# A minibinder on the helical face of a Dabb family protein

The surface covered by this binder is a largely helical patch of a bacterial Dabb family protein, where nonpolar side chains lie among charged ones. The 93-residue minibinder meets it mainly with helix 2, helix 4 and a C-terminal tail.

Target sequence: MIRHVIMLKLHEFADGCDKQTNARRVKEMMEAMRGNVAGLHSFEVGINQLDGPQAFDVVLISTLESWEALEAYRVHPLHLEVVELLKKVRSDRVVVDWEIAAT

Starting binder: SMSEEERRRRELEEELEKAYEELRRLAREYGSSPEAADMYERIAEYLSRMAESPEEFREKFSQFVEILKKYPNPYESLEGLLSLRRLLGDEGV

Predicted structure:
Amino acid sequence: MIRHVIMLKLHEFADGCDKQTNARRVKEMMEAMRGNVAGLHSFEVGINQLDGPQAFDVVLISTLESWEALEAYRVHPLHLEVVELLKKVRSDRVVVDWEIAAT
Amino acid sequence: SMSEEERRRRELEEELEKAYEELRRLAREYGSSPEAADMYERIAEYLSRMAESPEEFREKFSQFVEILKKYPNPYESLEGLLSLRRLLGDEGV
């Protein structure tokens, strides 16, 4: 299985909304993928609650069945809806992907 | 002006209607599942919303059709998935 972790930094104001509102919009849209994308297993979205100069704003912690499932996830129409919003509100993105044992 | 922006929006809507017809024709030709056919239409909708002009949409949709002709079920092979990724971009969650 593949662990897929993303951290997002959002603009202070974008798409007519402040950062706190946009973080909730992003989380809501990401939650729509839970249970609706083949090969997507665990799926957890967090909004940062402690400010700091190195803090990011939103985290996704997810597990995909395989490297091929990760590629299918990236081009899935539900994921593309999230991409569309992120292009308007995201200022930075970091990622870590690694293989884990199935449990 | 408002009239020109409205004209471009209407052109994009007309192009998307033509795209639906083409995708339905391809889905019948390839025997695509209802789920796959729906996903292809959703991709066309995405391309329409992201396009800055009707010309850009026509170009991107033409590329998508070429992918479907080469990989009728692009979600079922790594080569098909990578072709979609190149068309759609690599930013997301």

All structures and binding outcomes here come from computation rather than experiment. Each variant carries mutations in the binder and is compared with the reference, the best design so far, initially the starting binder.

## 1. L88Q+E91K

The L88Q+E91K variant should bind far less tightly than the reference. L88, in helix 4, normally rests on target V75 and L80, while tail residue E91 forms a salt bridge with target R90. No reliable pose emerges, but a polar amide on a nonpolar patch and a lysine facing arginine are both plausible liabilities.

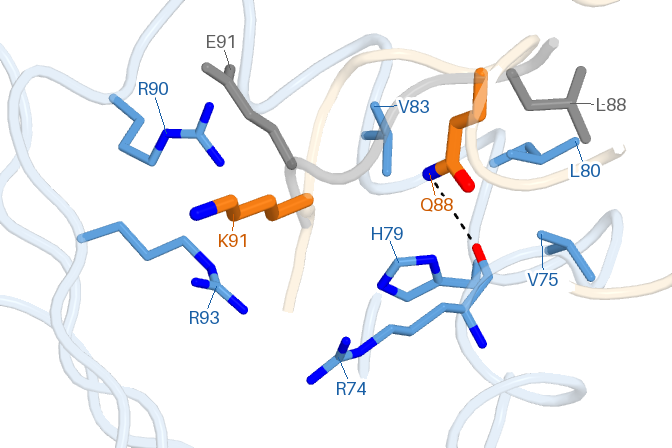
L88Q+E91K near target V75, L80 and R90, with old side chains gray, new ones orange and target residues blue. Dashes in these pictures mark polar contacts in a single prediction; the discussion ignores those that don't recur across predictions.

## 2. R49K+L78W+V93Y

Against the target, R49K+L78W+V93Y is predicted to perform worse than the reference. K49 preserves helix 2's salt bridge to target E84 but loses arginine's packing. In helix 4, W78 reaches target W67, E68 and E71, where leucine only grazed E71. The terminal Y93 abandons valine's contacts with target M30, L60 and V82 for R74, so the losses may outweigh the added aromatic surface.

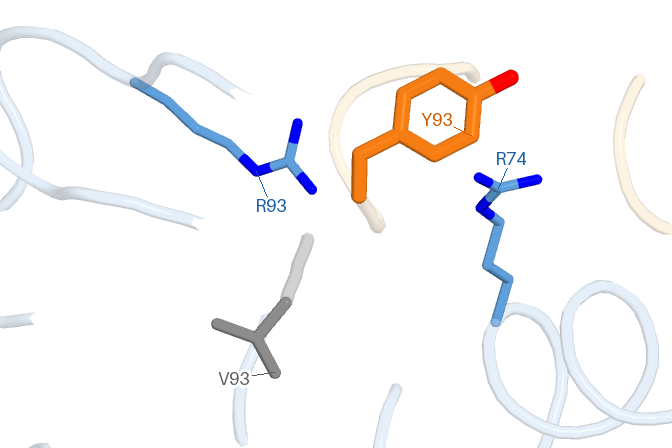
V93Y beside target R74 and R93, with the old binder laid onto the new pose.

## 3. M39A+L88M

M39A+L88M disfavors binding in the model. Helix 2's M39 covers target H76 and P77, whereas alanine scarcely reaches P77. M88 retains leucine's partners, target V75 and L80, although binder R85 stops packing on target E71. Lost coverage at position 39 is one possible cause.

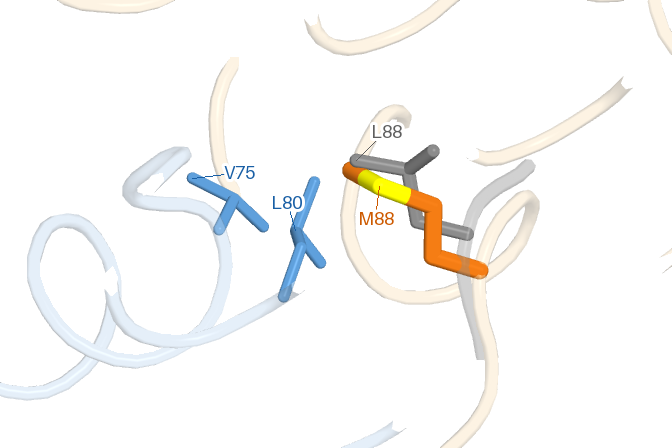
L88M against target V75 and L80.

## 4. L82G+E91Q

With L82G+E91Q, predicted binding deteriorates. Glycine removes a light touch on target E71 and may destabilize helix 4. Q91 trades the salt bridge with target R90 for packing on target V83. The whole binder shifts, drawing helix 2 away from target H76 and P77 toward A72 and V75.

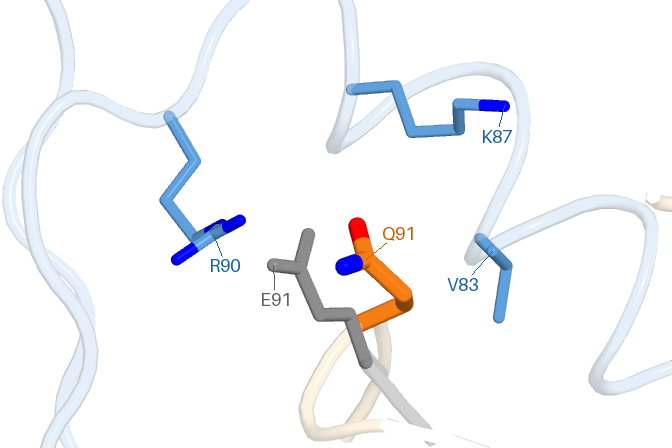
E91Q with target V83, K87 and R90.

## 5. L84V+G92I

L84V+G92I weakens modelled binding relative to the reference. V84 still touches target V75, though valine suits helices less well than leucine. In the tail, I92 replaces glycine's backbone hydrogen bond to target R93 with one to H79 and packs on R74, L80 and V83. Binder V93 meanwhile leaves target M30 and L60, suggesting that the new contacts come at a neighbor's expense.

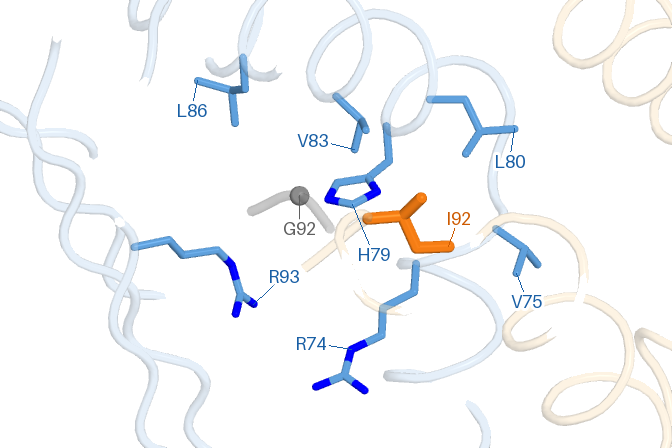
G92I among target R74, H79, L80 and V83.

## 6. R42K+V93A

Introduced into the reference, R42K+V93A produces no net change in predicted binding, and is not retained. In helix 2, lysine lies against target P77 as arginine does. A93 loses valine's nonpolar contacts but keeps the backbone hydrogen bonds to target Y73 and H79, adding one to H4. The backbone may matter more here than the side chain.

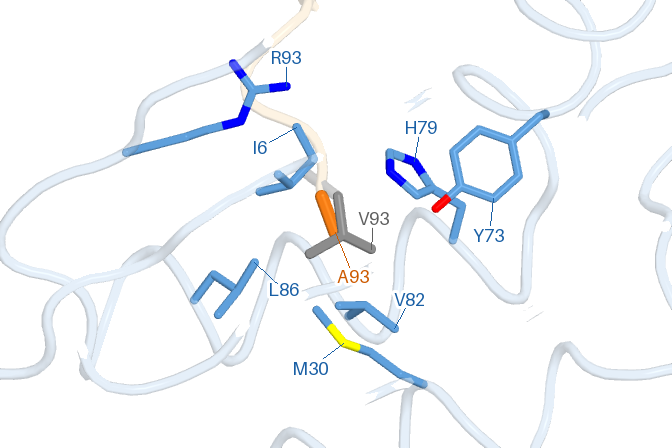
V93A near target M30, Y73, H79 and V82.

## 7. M39N+R42M+R49S

The M39N+R42M+R49S variant should bind less tightly than the reference. N39 keeps target P77 but loses H76, and M42 adds target E81 to its P77 contact. S49 still touches target E84 and gains a backbone hydrogen bond to K87, but cannot form the salt bridge. Removing both arginines near an acidic stretch plausibly costs more than the new contacts return.

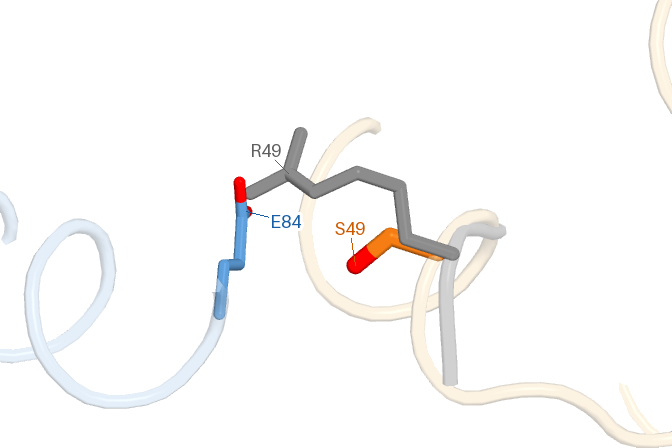
R49S opposite target E84, with the old binder laid onto the new pose.

## 8. M39W+G92D

M39W+G92D is expected to perform worse than the reference. Tryptophan covers target H76 and P77 just as methionine does, and D92 keeps the backbone bond to target R93. However, binder E91 loses its salt bridge to target R90, and binder V93 leaves target M30 and L60. Replacing the flexible glycine may disturb the tail.

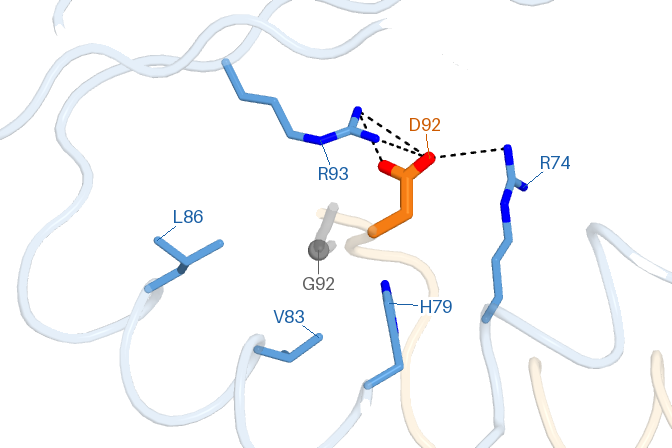
G92D near target R74, H79 and R93.

## 9. I43Q+Y75L

I43Q+Y75L favors binding in the model and becomes the reference. Originally, the binder's loop residue Y75 packs on target V75 and hydrogen-bonds to its backbone, while I43 in helix 2 only brushes target P77 and L80. Now Q43 supplies a hydrogen bond to that backbone, L75 makes only glancing contact, and binder L78 settles onto target E71. The mutations may be complementary, with the amide taking over the polar role of the tyrosine.

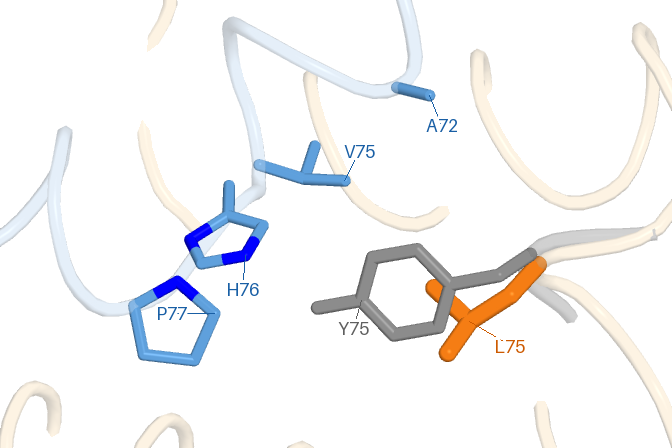
Y75L beside target A72, V75, H76 and P77.

## 10. L78K+L81F

With L78K+L81F, predicted binding deteriorates sharply. K78 loses contact with target E71 despite its complementary charge. L81, which lies across target E68, E71 and A72, becomes a phenylalanine touching W67 instead. The binder shifts and loses Q43's hydrogen bond, perhaps because the ring cannot fit leucine's place in helix 4.

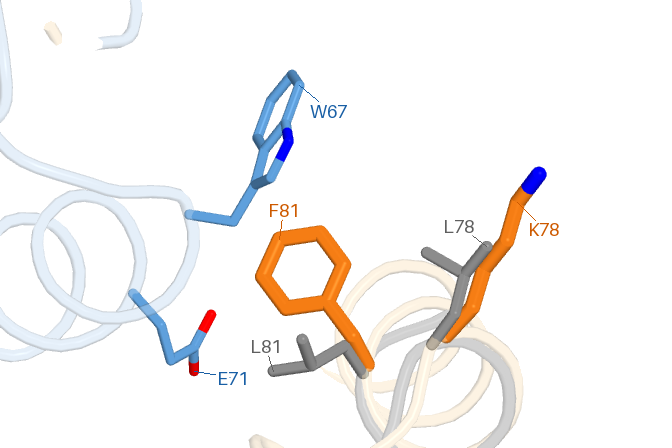
L78K+L81F with target W67 and E71, the old binder laid onto the new pose.

## 11. M39Q+Y46F

M39Q+Y46F improves modelled binding and is carried forward. Q39 keeps target P77 while releasing H76, so full coverage there appears dispensable. Also in helix 2, F46 extends tyrosine's contact with target L80 to V83. Dropping the hydroxyl plausibly suits these nonpolar partners, although neither mutation is examined alone.

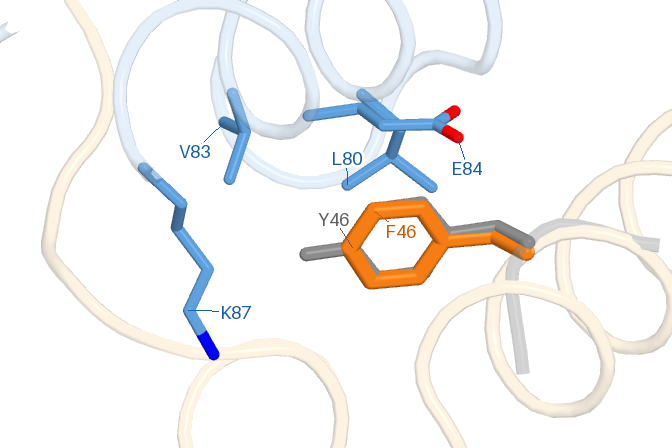
Y46F among target L80, V83, E84 and K87.

## 12. Y20K+L78Y+S83Q

Introduced into the reference, Y20K+L78Y+S83Q produces a large loss in predicted binding. Positions 20, in helix 1, and 83, in helix 4, make no stable target contact before or after, and Y78 loses leucine's hold on target E71. The binder slides off target P77, breaking Q43's hydrogen bond. The contacts do not reveal why; altered packing within the binder is possible.

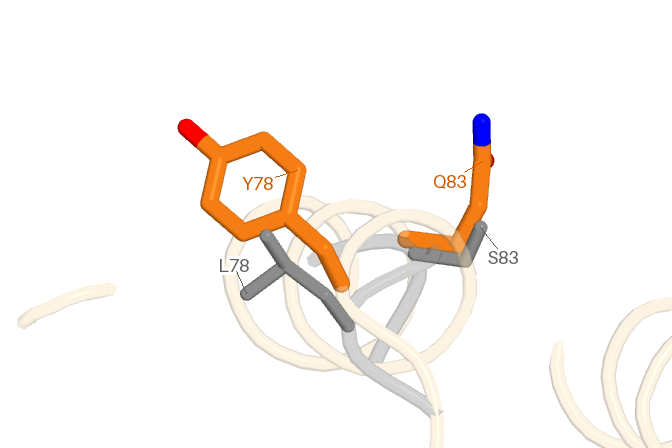
L78Y and S83Q, with the old binder laid onto the new pose and no target residue close enough to draw.

## 13. S77N+E91Y

The S77N+E91Y variant should bind far less tightly than the reference. N77, in the loop before helix 4, loses serine's faint contact with target E68. Y91 exchanges the salt bridge to target R90 for packing on V83, as Q91 did. Again the pose shifts and helix 2 leaves target P77, hinting that glutamate helps position the binder.

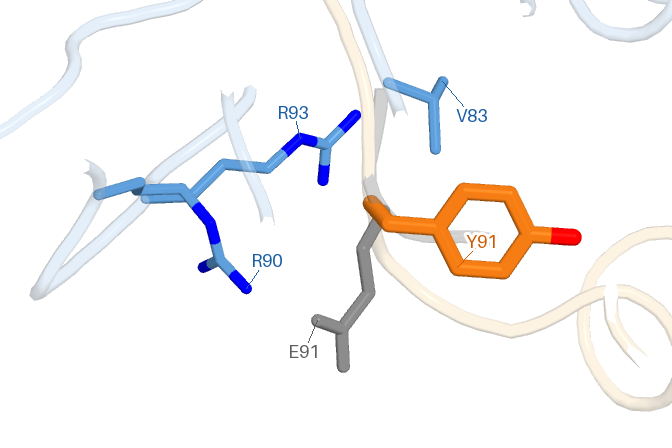
E91Y with target V83, R90 and R93.

## 14. E76N+L81W+R85Y

E76N+L81W+R85Y is predicted to perform far worse than the reference. Loop residue E76 only skims target E68, but L81 is closely packed, and R85 lies along target E71 and R74, forming a salt bridge with E71. The variant has no dependable pose; crowding by the rings and loss of the charge pair are possible causes.

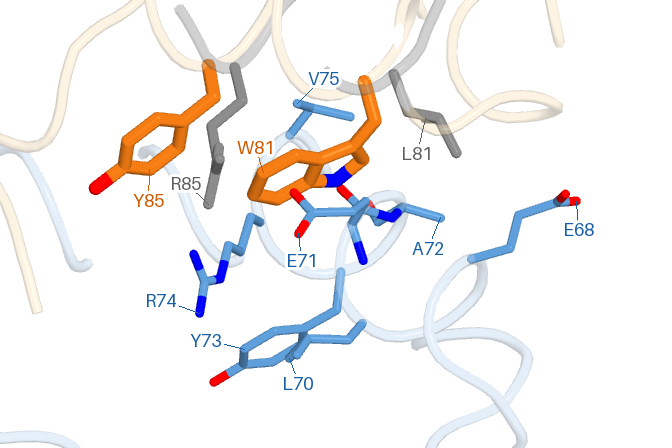
L81W and R85Y near target E68, E71, A72 and R74, with the variant laid onto the earlier pose.

## 15. L78N+E91Q+G92V

L78N+E91Q+G92V strongly disfavors binding in the model. It alters the residues that pack on target E71, pair with R90 and bond to R93, respectively. The placement is too uncertain to assign new contacts, though a neutralized, stiffer tail may contribute.

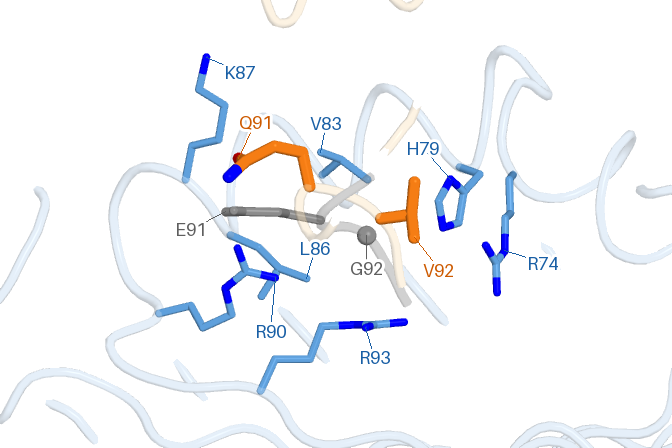
G92V and E91Q near target V83, R90 and R93.

## 16. S77N+L78Y+D90V

With S77N+L78Y+D90V, predicted binding improves, and all three mutations are kept. N77 grazes target E68 as serine does, while Y78 extends from target E71 to W67 and E68. In the tail, D90 hardly meets target R93, whereas V90 packs on target R74 and V83. Binder V93 moves from target M30 and L60 to V83, and E91 loses its salt bridge, so the broader packing apparently compensates. S77N and L78Y each appeared in much poorer variants, which shows how little a combined result says about one mutation.

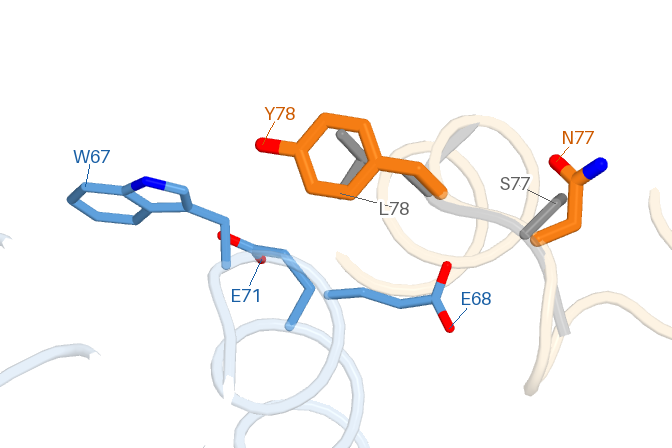
L78Y and S77N beside target W67, E68 and E71.

## The resulting design

The best design combines M39Q+I43Q+Y46F+Y75L+S77N+L78Y+D90V. It is predicted to bind far better than the starting binder, with a confidently modelled interface.

Final binder: SMSEEERRRRELEEELEKAYEELRRLAREYGSSPEAADQYERQAEFLSRMAESPEEFREKFSQFVEILKKYPNPLENYEGLLSLRRLLGVEGV

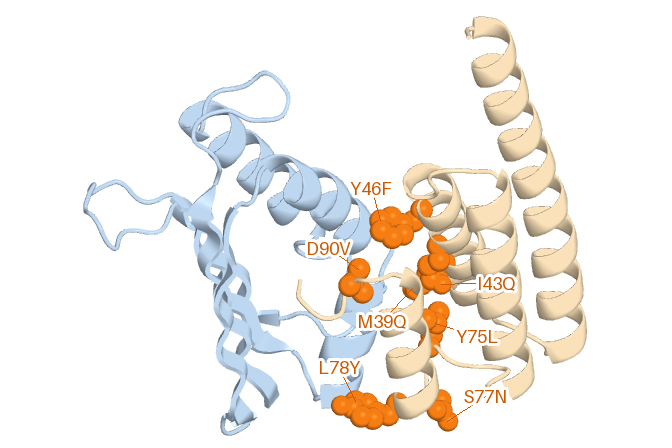
The final complex, with the target pale blue, the binder pale orange and mutated side chains as orange spheres.

## What the target asks of a binder

The predictions favor a nonpolar center, with binder F46 and L88 on target L80, L88 also on V75, and V90 against target V83 and R74. Along helix 4, they favor leucine at 81 over target E68, E71 and A72, and accommodate tyrosine at 78 beside target W67.

Polar partners surround this center: binder Q43 bonds to the backbone of target V75, R49 pairs with target E84, and R85 with target E71. Binder Q39 and R42 cover target P77, while M50 lies against target E84 and K87. The tail attaches through backbone hydrogen bonds from G92 and V93.

Changes to avoid include large rings at 81, a polar residue at 88, loss of arginine at 49 or 85, and replacement of G92. Every variant replacing E91 also fares worse, although its salt bridge is absent from the final model. Because all these mutations occur in combination, each caution remains an inference.